# Side-chain swaps in a minibinder for cytochrome c-551

The starting design is a helical minibinder of 84 residues, and its target is cytochrome c-551 from Pseudomonadota.

Target sequence: MKTLLFTTALATLISTIPALAGSDLATSKKCMECHAVDKEVKGPSFKAIAKLYKGTDKAEARMADKIRKGGAEHWGQNAMPSAEARGVKISDAEAKKLAQWVLTH

Starting design: DLKILIKKFKKFLKILEELKKNPKDPKLKKELRKIYRELKKLFQKFRKQQKHYSKDDQQLIRFMYHEFQQFQQEILQLQMPDVW

Here is the predicted structure of the unmutated complex.
Amino acid sequence: MKTLLFTTALATLISTIPALAGSDLATSKKCMECHAVDKEVKGPSFKAIAKLYKGTDKAEARMADKIRKGGAEHWGQNAMPSAEARGVKISDAEAKKLAQWVLTH
Amino acid sequence: DLKILIKKFKKFLKILEELKKNPKDPKLKKELRKIYRELKKLFQKFRKQQKHYSKDDQQLIRFMYHEFQQFQQEILQLQMPDVW
């Protein structure tokens, strides 16, 4: 009897989710309460952040650290609050994904 | 114009990171003092003229100045109070 052809094409979905995961993660971590892609809200736009830091040494690491720990307070309300101060849990891995996503803008 | 400000800011960050790796290097300390003072003068100029720029450029100038001020704490940790 014939054949059959069960080629299970195991499509290895190459998960190219970093951009989707970054955007969904930014929403779940409430980043857009203070940021937008292309305009200033309470903080700078993601495009402005990327324009300044893309290509600089340790940009991803500095940004991931700021995402978790907040910005250094100089004049108070100009500092980005820490994840803890916002009541949000952000792991090291999640902060790295967010930083990578911001730097793509 | 703003490209010059952005370029010097990125150079400042590079010198700062190199100095963190070699904190006693007198050439890097001299370069940091020079670029910091140049940036301070450029920020004074651009902030004084800020309303002549587009809204996007005004945001970028404010953001860069805020970041520049925050890096002052990193310079203090390098024990370079004479940069001011």

All structures and binding effects here are predictions from computer models, not measurements.

The binder rests on helices 1 and 3. Its F9, F63 and M64 gather around target L52, with F63 also covering target P44, A48, I49 and Y53. Binder E67 hydrogen-bonds to target Y53 and forms a salt bridge with target K66, while binder E17 and E74 pair with target R62. Each swap is numbered on the binder and made in the working design, the best so far.

## L13->V/H52->K/Q69->L

With these swaps, binding is likely to be better. In helix 1, the smaller V13 keeps target T56 but leaves target Y53, which binder F9 now reaches. In helix 3, L69 packs against target H74 and W75, rings that glutamine only grazed and that plausibly favor a nonpolar neighbor. Position 52, in helix 2, has no steady contact. The credit cannot be divided, and all three swaps enter the working design.

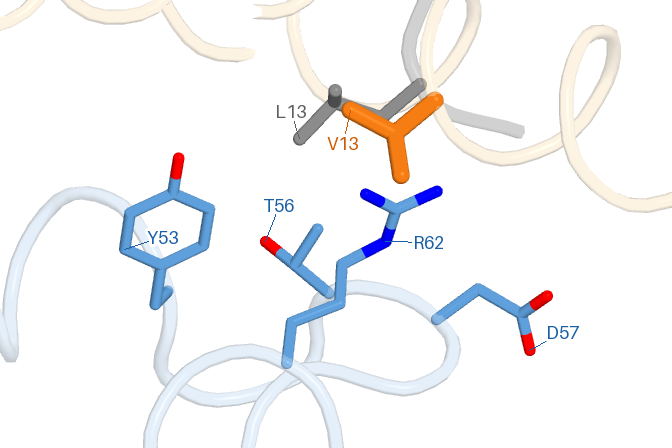
L13->V beside target Y53, T56, D57 and R62, with the old side chain gray, the new one orange and target residues blue. The close-ups each come from a single predicted structure, whose polar contacts are dashed; a bond that most other predictions lack is treated as absent in the text.

## E67->A/L69->F

Put simply, this pair is predicted to make the binder stick far less tightly. No reliable pose emerges. Alanine cannot supply glutamate's bonds to target Y53 and K66, a likely cost, though the bulkier F69 may contribute. Neither swap is kept.

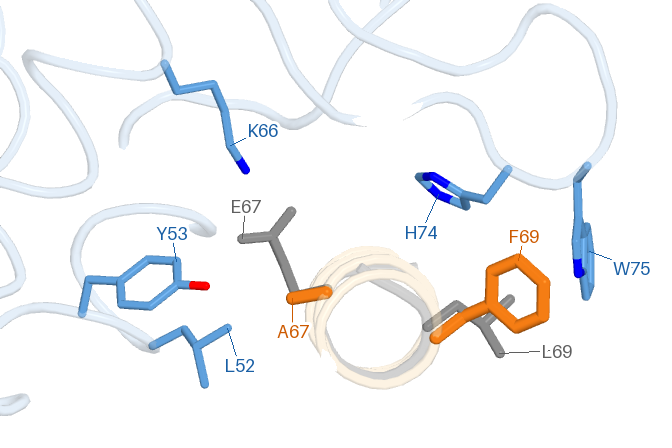
E67->A/L69->F laid onto the earlier pose, near target Y53, K66, H74 and W75.

## F9->Y/V13->L

If these swaps are introduced, binding is expected to weaken. Y9 adds a hydrogen bond to target Y53 and L13 regains its packing there, while binder Q59 loses a hydrogen bond to target S45. Extra contact with Y53 apparently guarantees no gain. The working design stands.

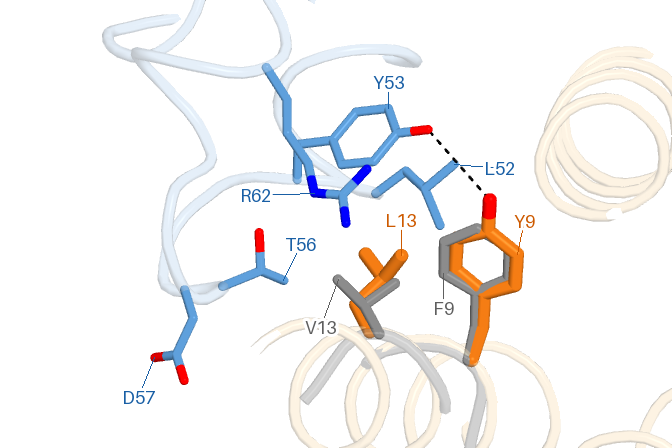
F9->Y/V13->L beside target L52, Y53 and T56.

## F9->Y/K10->R

The target should find this variant an essentially unchanged partner. Y9 touches target L52 but not Y53. Nearby, R10 keeps lysine's hydrogen bond to the backbone of target K54 and adds one to that of K51. Binder I6 and L60 each lose packing, perhaps offsetting the gain. The pair is not adopted.

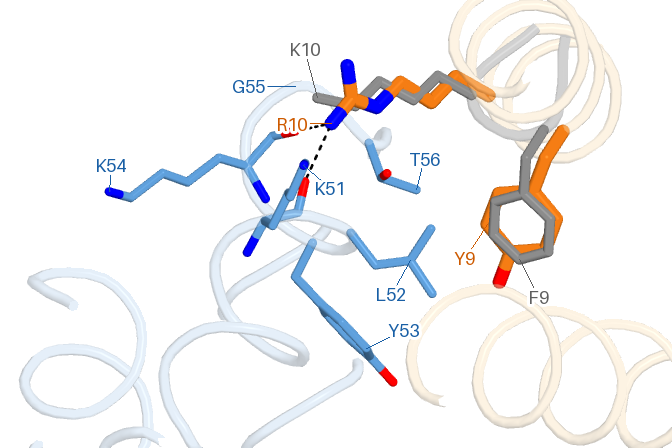
F9->Y/K10->R beside target K51, L52, K54 and T56.

## K20->E/Q59->K

The predicted effect on target engagement is a large reduction. E20, in helix 1, replaces a like-charge encounter with salt bridges to target K58 and R62. However, K59, in helix 3, loses glutamine's hydrogen bonds to target S45, and binder F63 slips off target Y53. A positive charge near target K39 may be unwelcome, but neither swap is tested alone. Both are dropped.

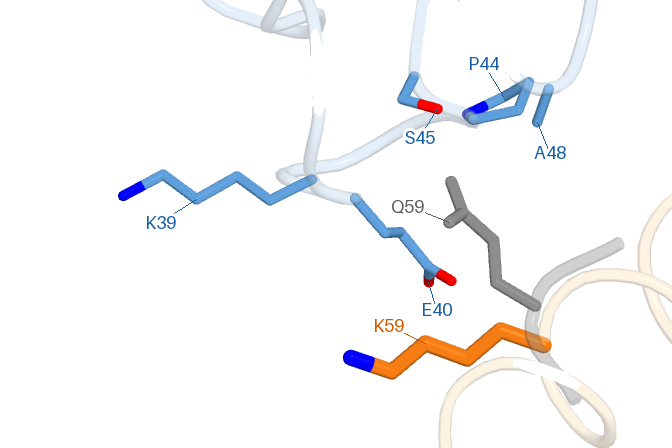
Q59->K beside target K39, E40 and S45.

## F9->L/E67->K

This variant likely ranks far below the working design and is discarded. It has no dependable pose. Lysine puts a positive charge where glutamate paired with target K66, suggesting repulsion, and leucine removes the ring that lay against target L52 and Y53.

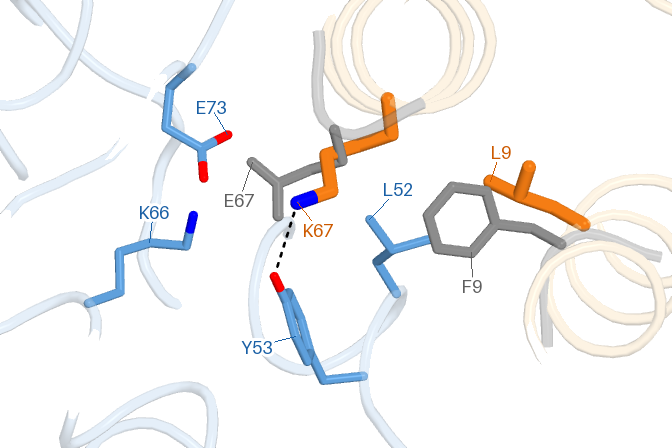
F9->L/E67->K near target L52, Y53 and K66.

## R47->M/Q70->D/I75->A

If these swaps are made, binding is likely to be comparable. In helix 3, D70 gives up glutamine's hydrogen bond to target K66 and bonds to target H74 instead, seemingly an even trade. Binder positions 47 and 75 have no steady contact before or after. The working design stays.

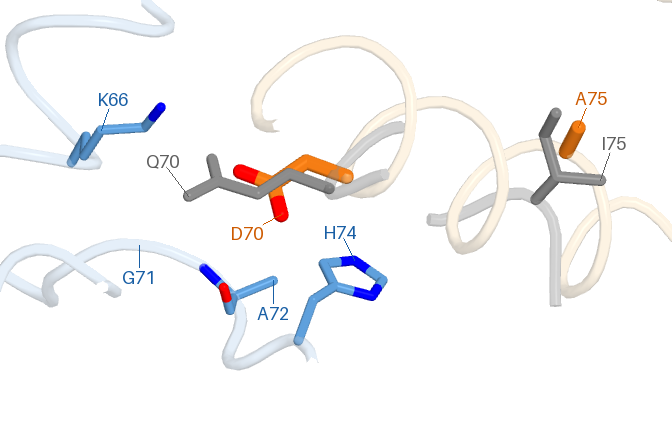
Q70->D/I75->A, with target K66, G71, A72 and H74.

## Q59->T/Q70->K

In the model, this pair makes the binder hold on much less tightly, so it is set aside. With no trustworthy pose, explanations are tentative: threonine may be too short to reach target E40, and K70 would bring a like charge toward target K66.

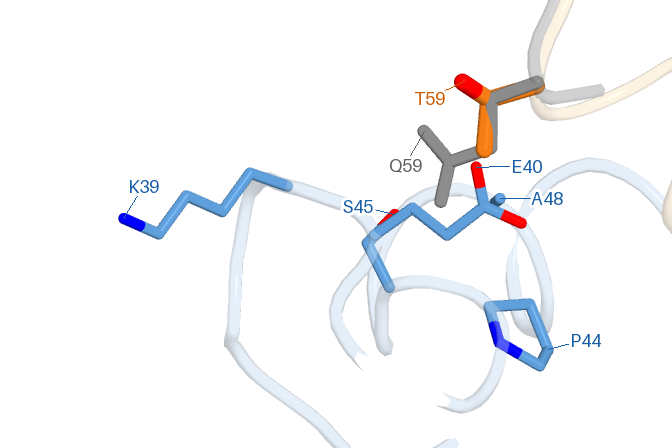
Q59->T laid onto the earlier pose, near target E40 and S45.

## Q70->E/F71->L

Once these swaps are introduced, binding is expected to improve. E70 turns the hydrogen bond with target K66 into a salt bridge, bonds to the backbone of target A72, and packs on target G71 and H74. Glutamate seems to have the reach for K66 that aspartate lacked. L71 retains little of phenylalanine's contact with target R62, and its share of the gain is unknown. Both are carried forward.

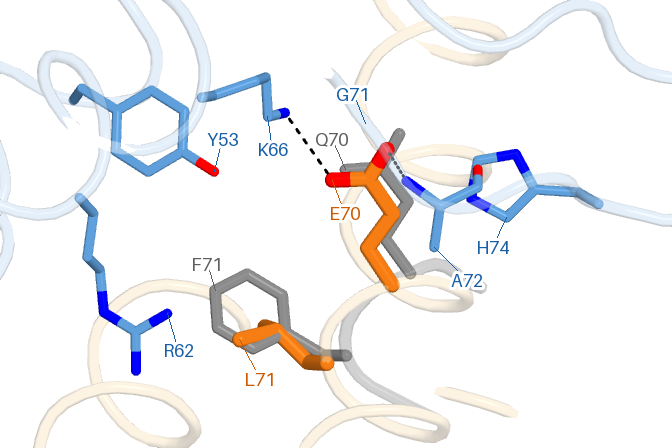
Q70->E/F71->L beside target R62, K66, A72 and H74.

## F46->A/L60->V

The target is predicted to find this binder about as tight a partner as before. In helix 3, the shorter V60 keeps target A48 but loses K51, which forms a salt bridge with binder D57 instead, possibly compensating. Position 46, in helix 2, makes no steady contact. Neither swap is retained.

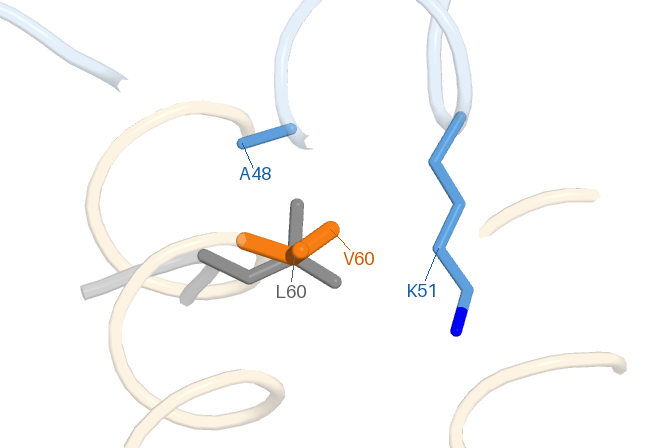
L60->V beside target A48 and K51.

## F43->L/Q59->I

Computed target engagement improves with this pair. I59 gives up a hydrogen bond to the backbone of target E40 but packs on both K39 and E40, probably using the nonpolar stems of these charged side chains. Binder D56 gains a salt bridge to target K47. L43, in helix 2, has no steady contact, though an indirect effect is possible. Both join the working design.

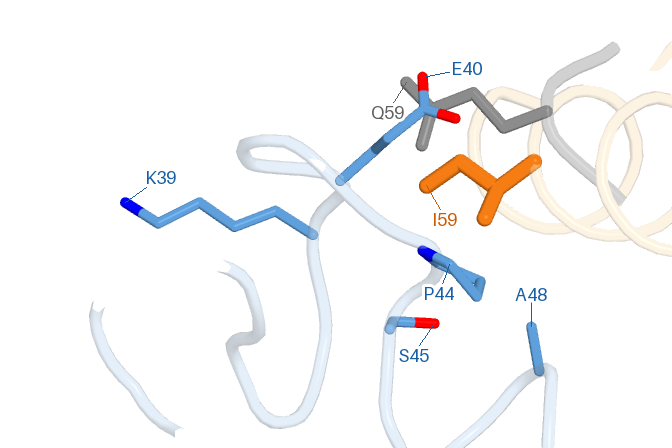
Q59->I beside target K39, E40 and S45.

## K10->I/L71->D

With these swaps, the binder likely ranks far below the working design. The pose shifts. I10 packs on target K51 and L52 but loses lysine's bond to the backbone of target K54. D71 gains a salt bridge to target R62, while binder E17 loses its own and ends up near the like-charged target D57. The new bridge may simply displace an old one. The pair is dropped.

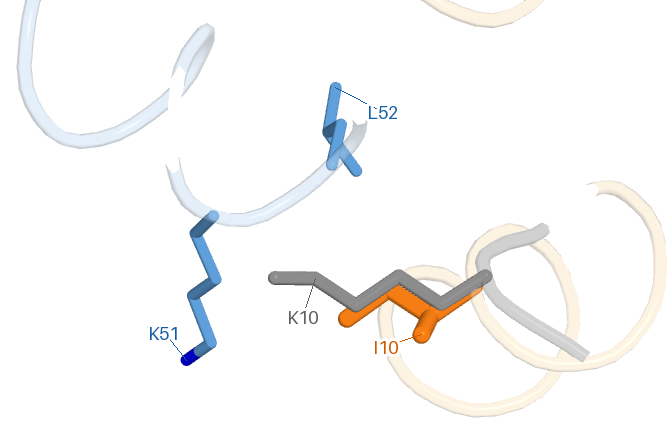
K10->I beside target K51 and L52, with the old binder laid onto the new pose.

## V13->T/E67->R

If this pair is made, binding is likely to be far poorer. The model settles on no convincing pose. Arginine, like lysine, would face target K66 with the same charge, while threonine makes the contact with target T56 more polar. The working design is unchanged.

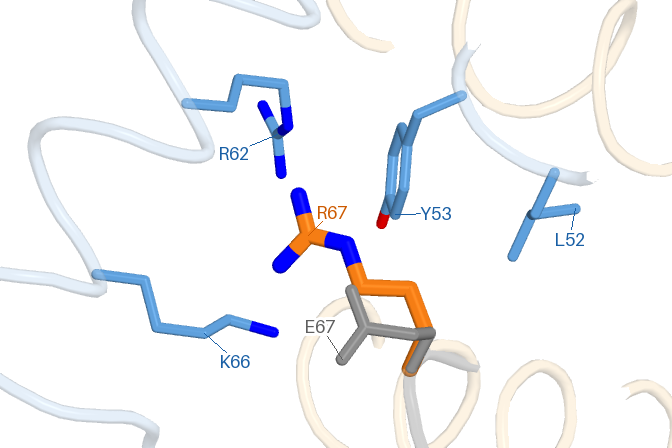
E67->R laid onto the earlier pose, near target Y53, R62 and K66.

## E67->Q/L69->V

Put simply, these swaps should make the binder stick less tightly. Q67 still hydrogen-bonds to target Y53, but its salt bridge with target K66 becomes a neutral hydrogen bond, suggesting that the charge matters. V69 also contacts target W75 in place of H74, and binder E70 loses its packing on H74. Neither swap is kept.

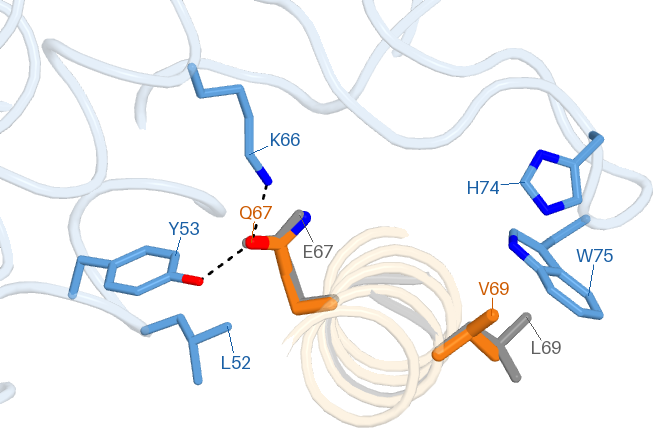
E67->Q/L69->V beside target Y53, K66, H74 and W75.

## E67->D/L69->I/E70->K

With these three introduced, binding is expected to weaken sharply, and no pose is reliable. D67 keeps its charge but may fall short of target Y53 and K66, K70 reverses the other charge facing K66, and I69 reshapes the side chain that met target H74. Blame cannot be apportioned, and all are discarded.

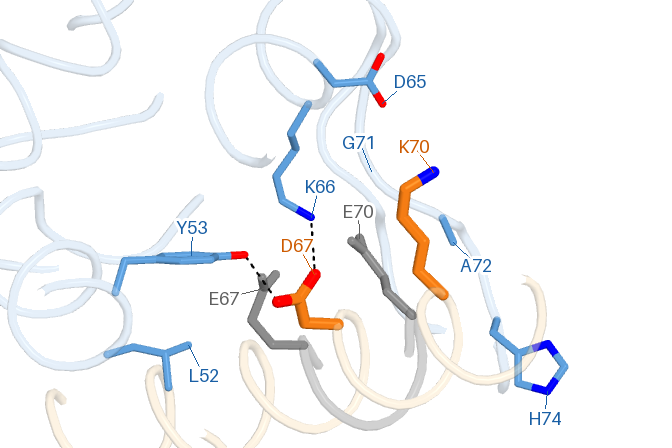
E67->D/E70->K near target Y53, K66 and H74.

## R62->V/M64->Y/E70->L

The target should find this variant a much looser partner. No clear pose is found. V62 and L70 cannot form the salt bridges to target E40 and K66, respectively, and Y64 may crowd target L52. The working design stands.

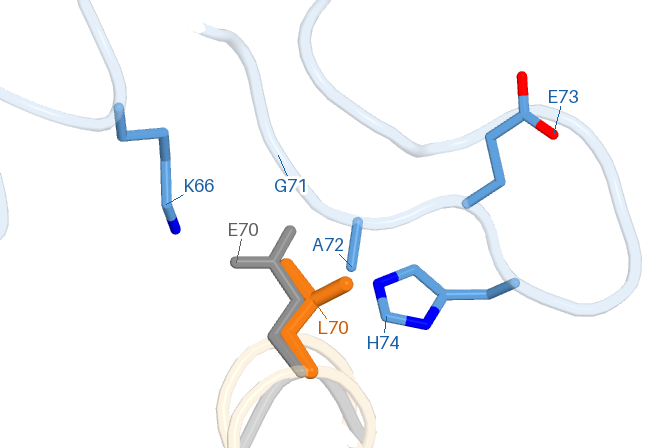
E70->L laid onto the earlier pose, near target K66, A72 and H74.

## K14->N/M64->W

Predicted target engagement falls steeply. N14, in helix 1, stays against target D57 and adds a backbone hydrogen bond, and W64 still packs on target L52. Yet binder D56, I59 and L60 lose their contacts with target K47, K39 and A48, respectively, so the large ring may be levering helix 3 away. Both swaps are dropped.

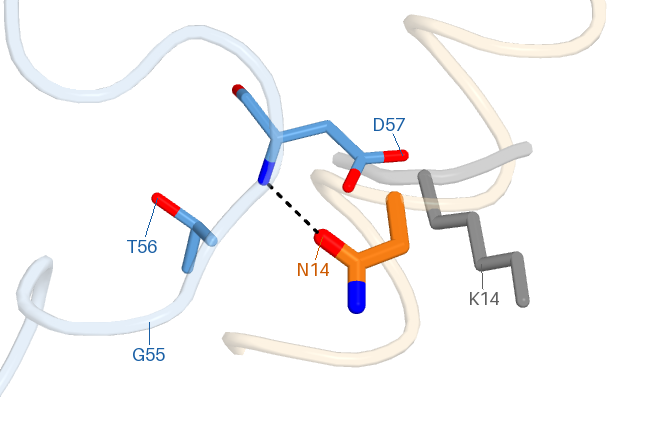
K14->N beside target G55, T56 and D57.

## I59->E/L60->V/H66->S

This variant likely ranks below the working design and is not adopted. E59 hydrogen-bonds to target S45 but leaves target K39 and sits near the like-charged target E40. V60 again loses target K51, S66 gives up faint contacts with target H74 and N78, and binder D56 loses its salt bridge. Since V60 was tolerated earlier, repulsion at 59 is a reasonable suspect.

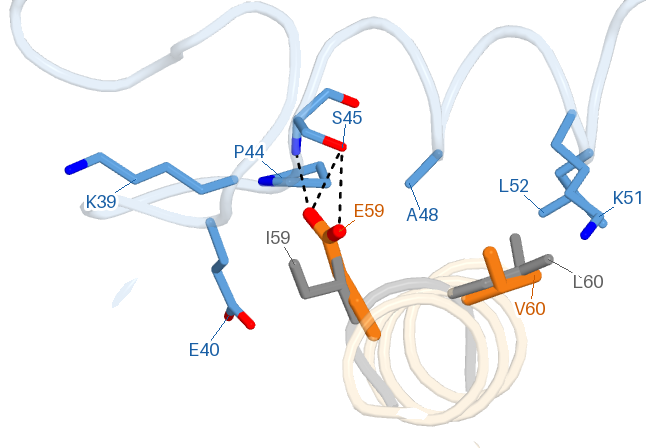
I59->E/L60->V beside target K39, E40, S45, A48 and K51.

## What this target wants

The best design carries L13->V/F43->L/H52->K/Q59->I/Q69->L/Q70->E/F71->L. It is predicted to bind far better than the start, with a confidently modelled interface.

Final design: DLKILIKKFKKFVKILEELKKNPKDPKLKKELRKIYRELKKLLQKFRKQQKKYSKDDQILIRFMYHEFLELQQEILQLQMPDVW

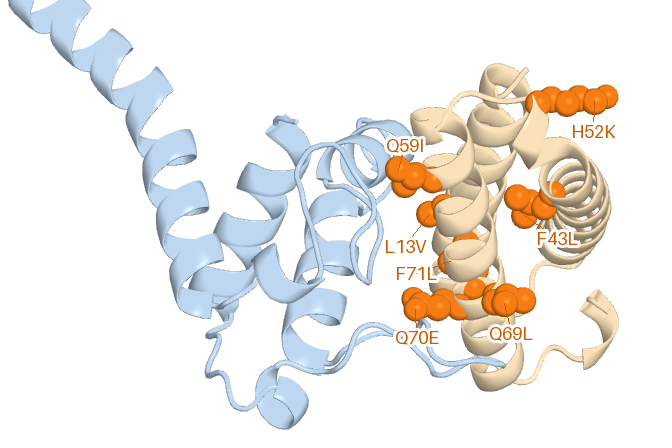
The final complex, with the target pale blue, the binder pale orange and side chains that differ from the start as orange spheres.

Because swaps came in groups, individual preferences remain inferences. The predictions favor a nonpolar core of binder F9, F63 and M64 around target L52, with both phenylalanines reaching target Y53, although F63 was never varied. At the edges they favor valine at binder position 13, isoleucine at 59 against target K39 and E40, and leucine at 69 against target H74.

The clearest preference is for glutamate at binder position 67, bonded to target Y53 and K66, joined by a second glutamate at 70. Every variant that replaces E67 is predicted to bind less well. Further anchors are a long basic side chain at 10 for the backbone of target K54, binder E17 and E74 for target R62, and binder D56 and R62 for target K47 and E40, respectively.

The predictions argue against positive charge at binder positions 67 and 70, either charge at 59, and large aromatic rings at 64. They also give little support to adding a salt bridge, as at 20 or 71, in a variant that loses established contacts elsewhere.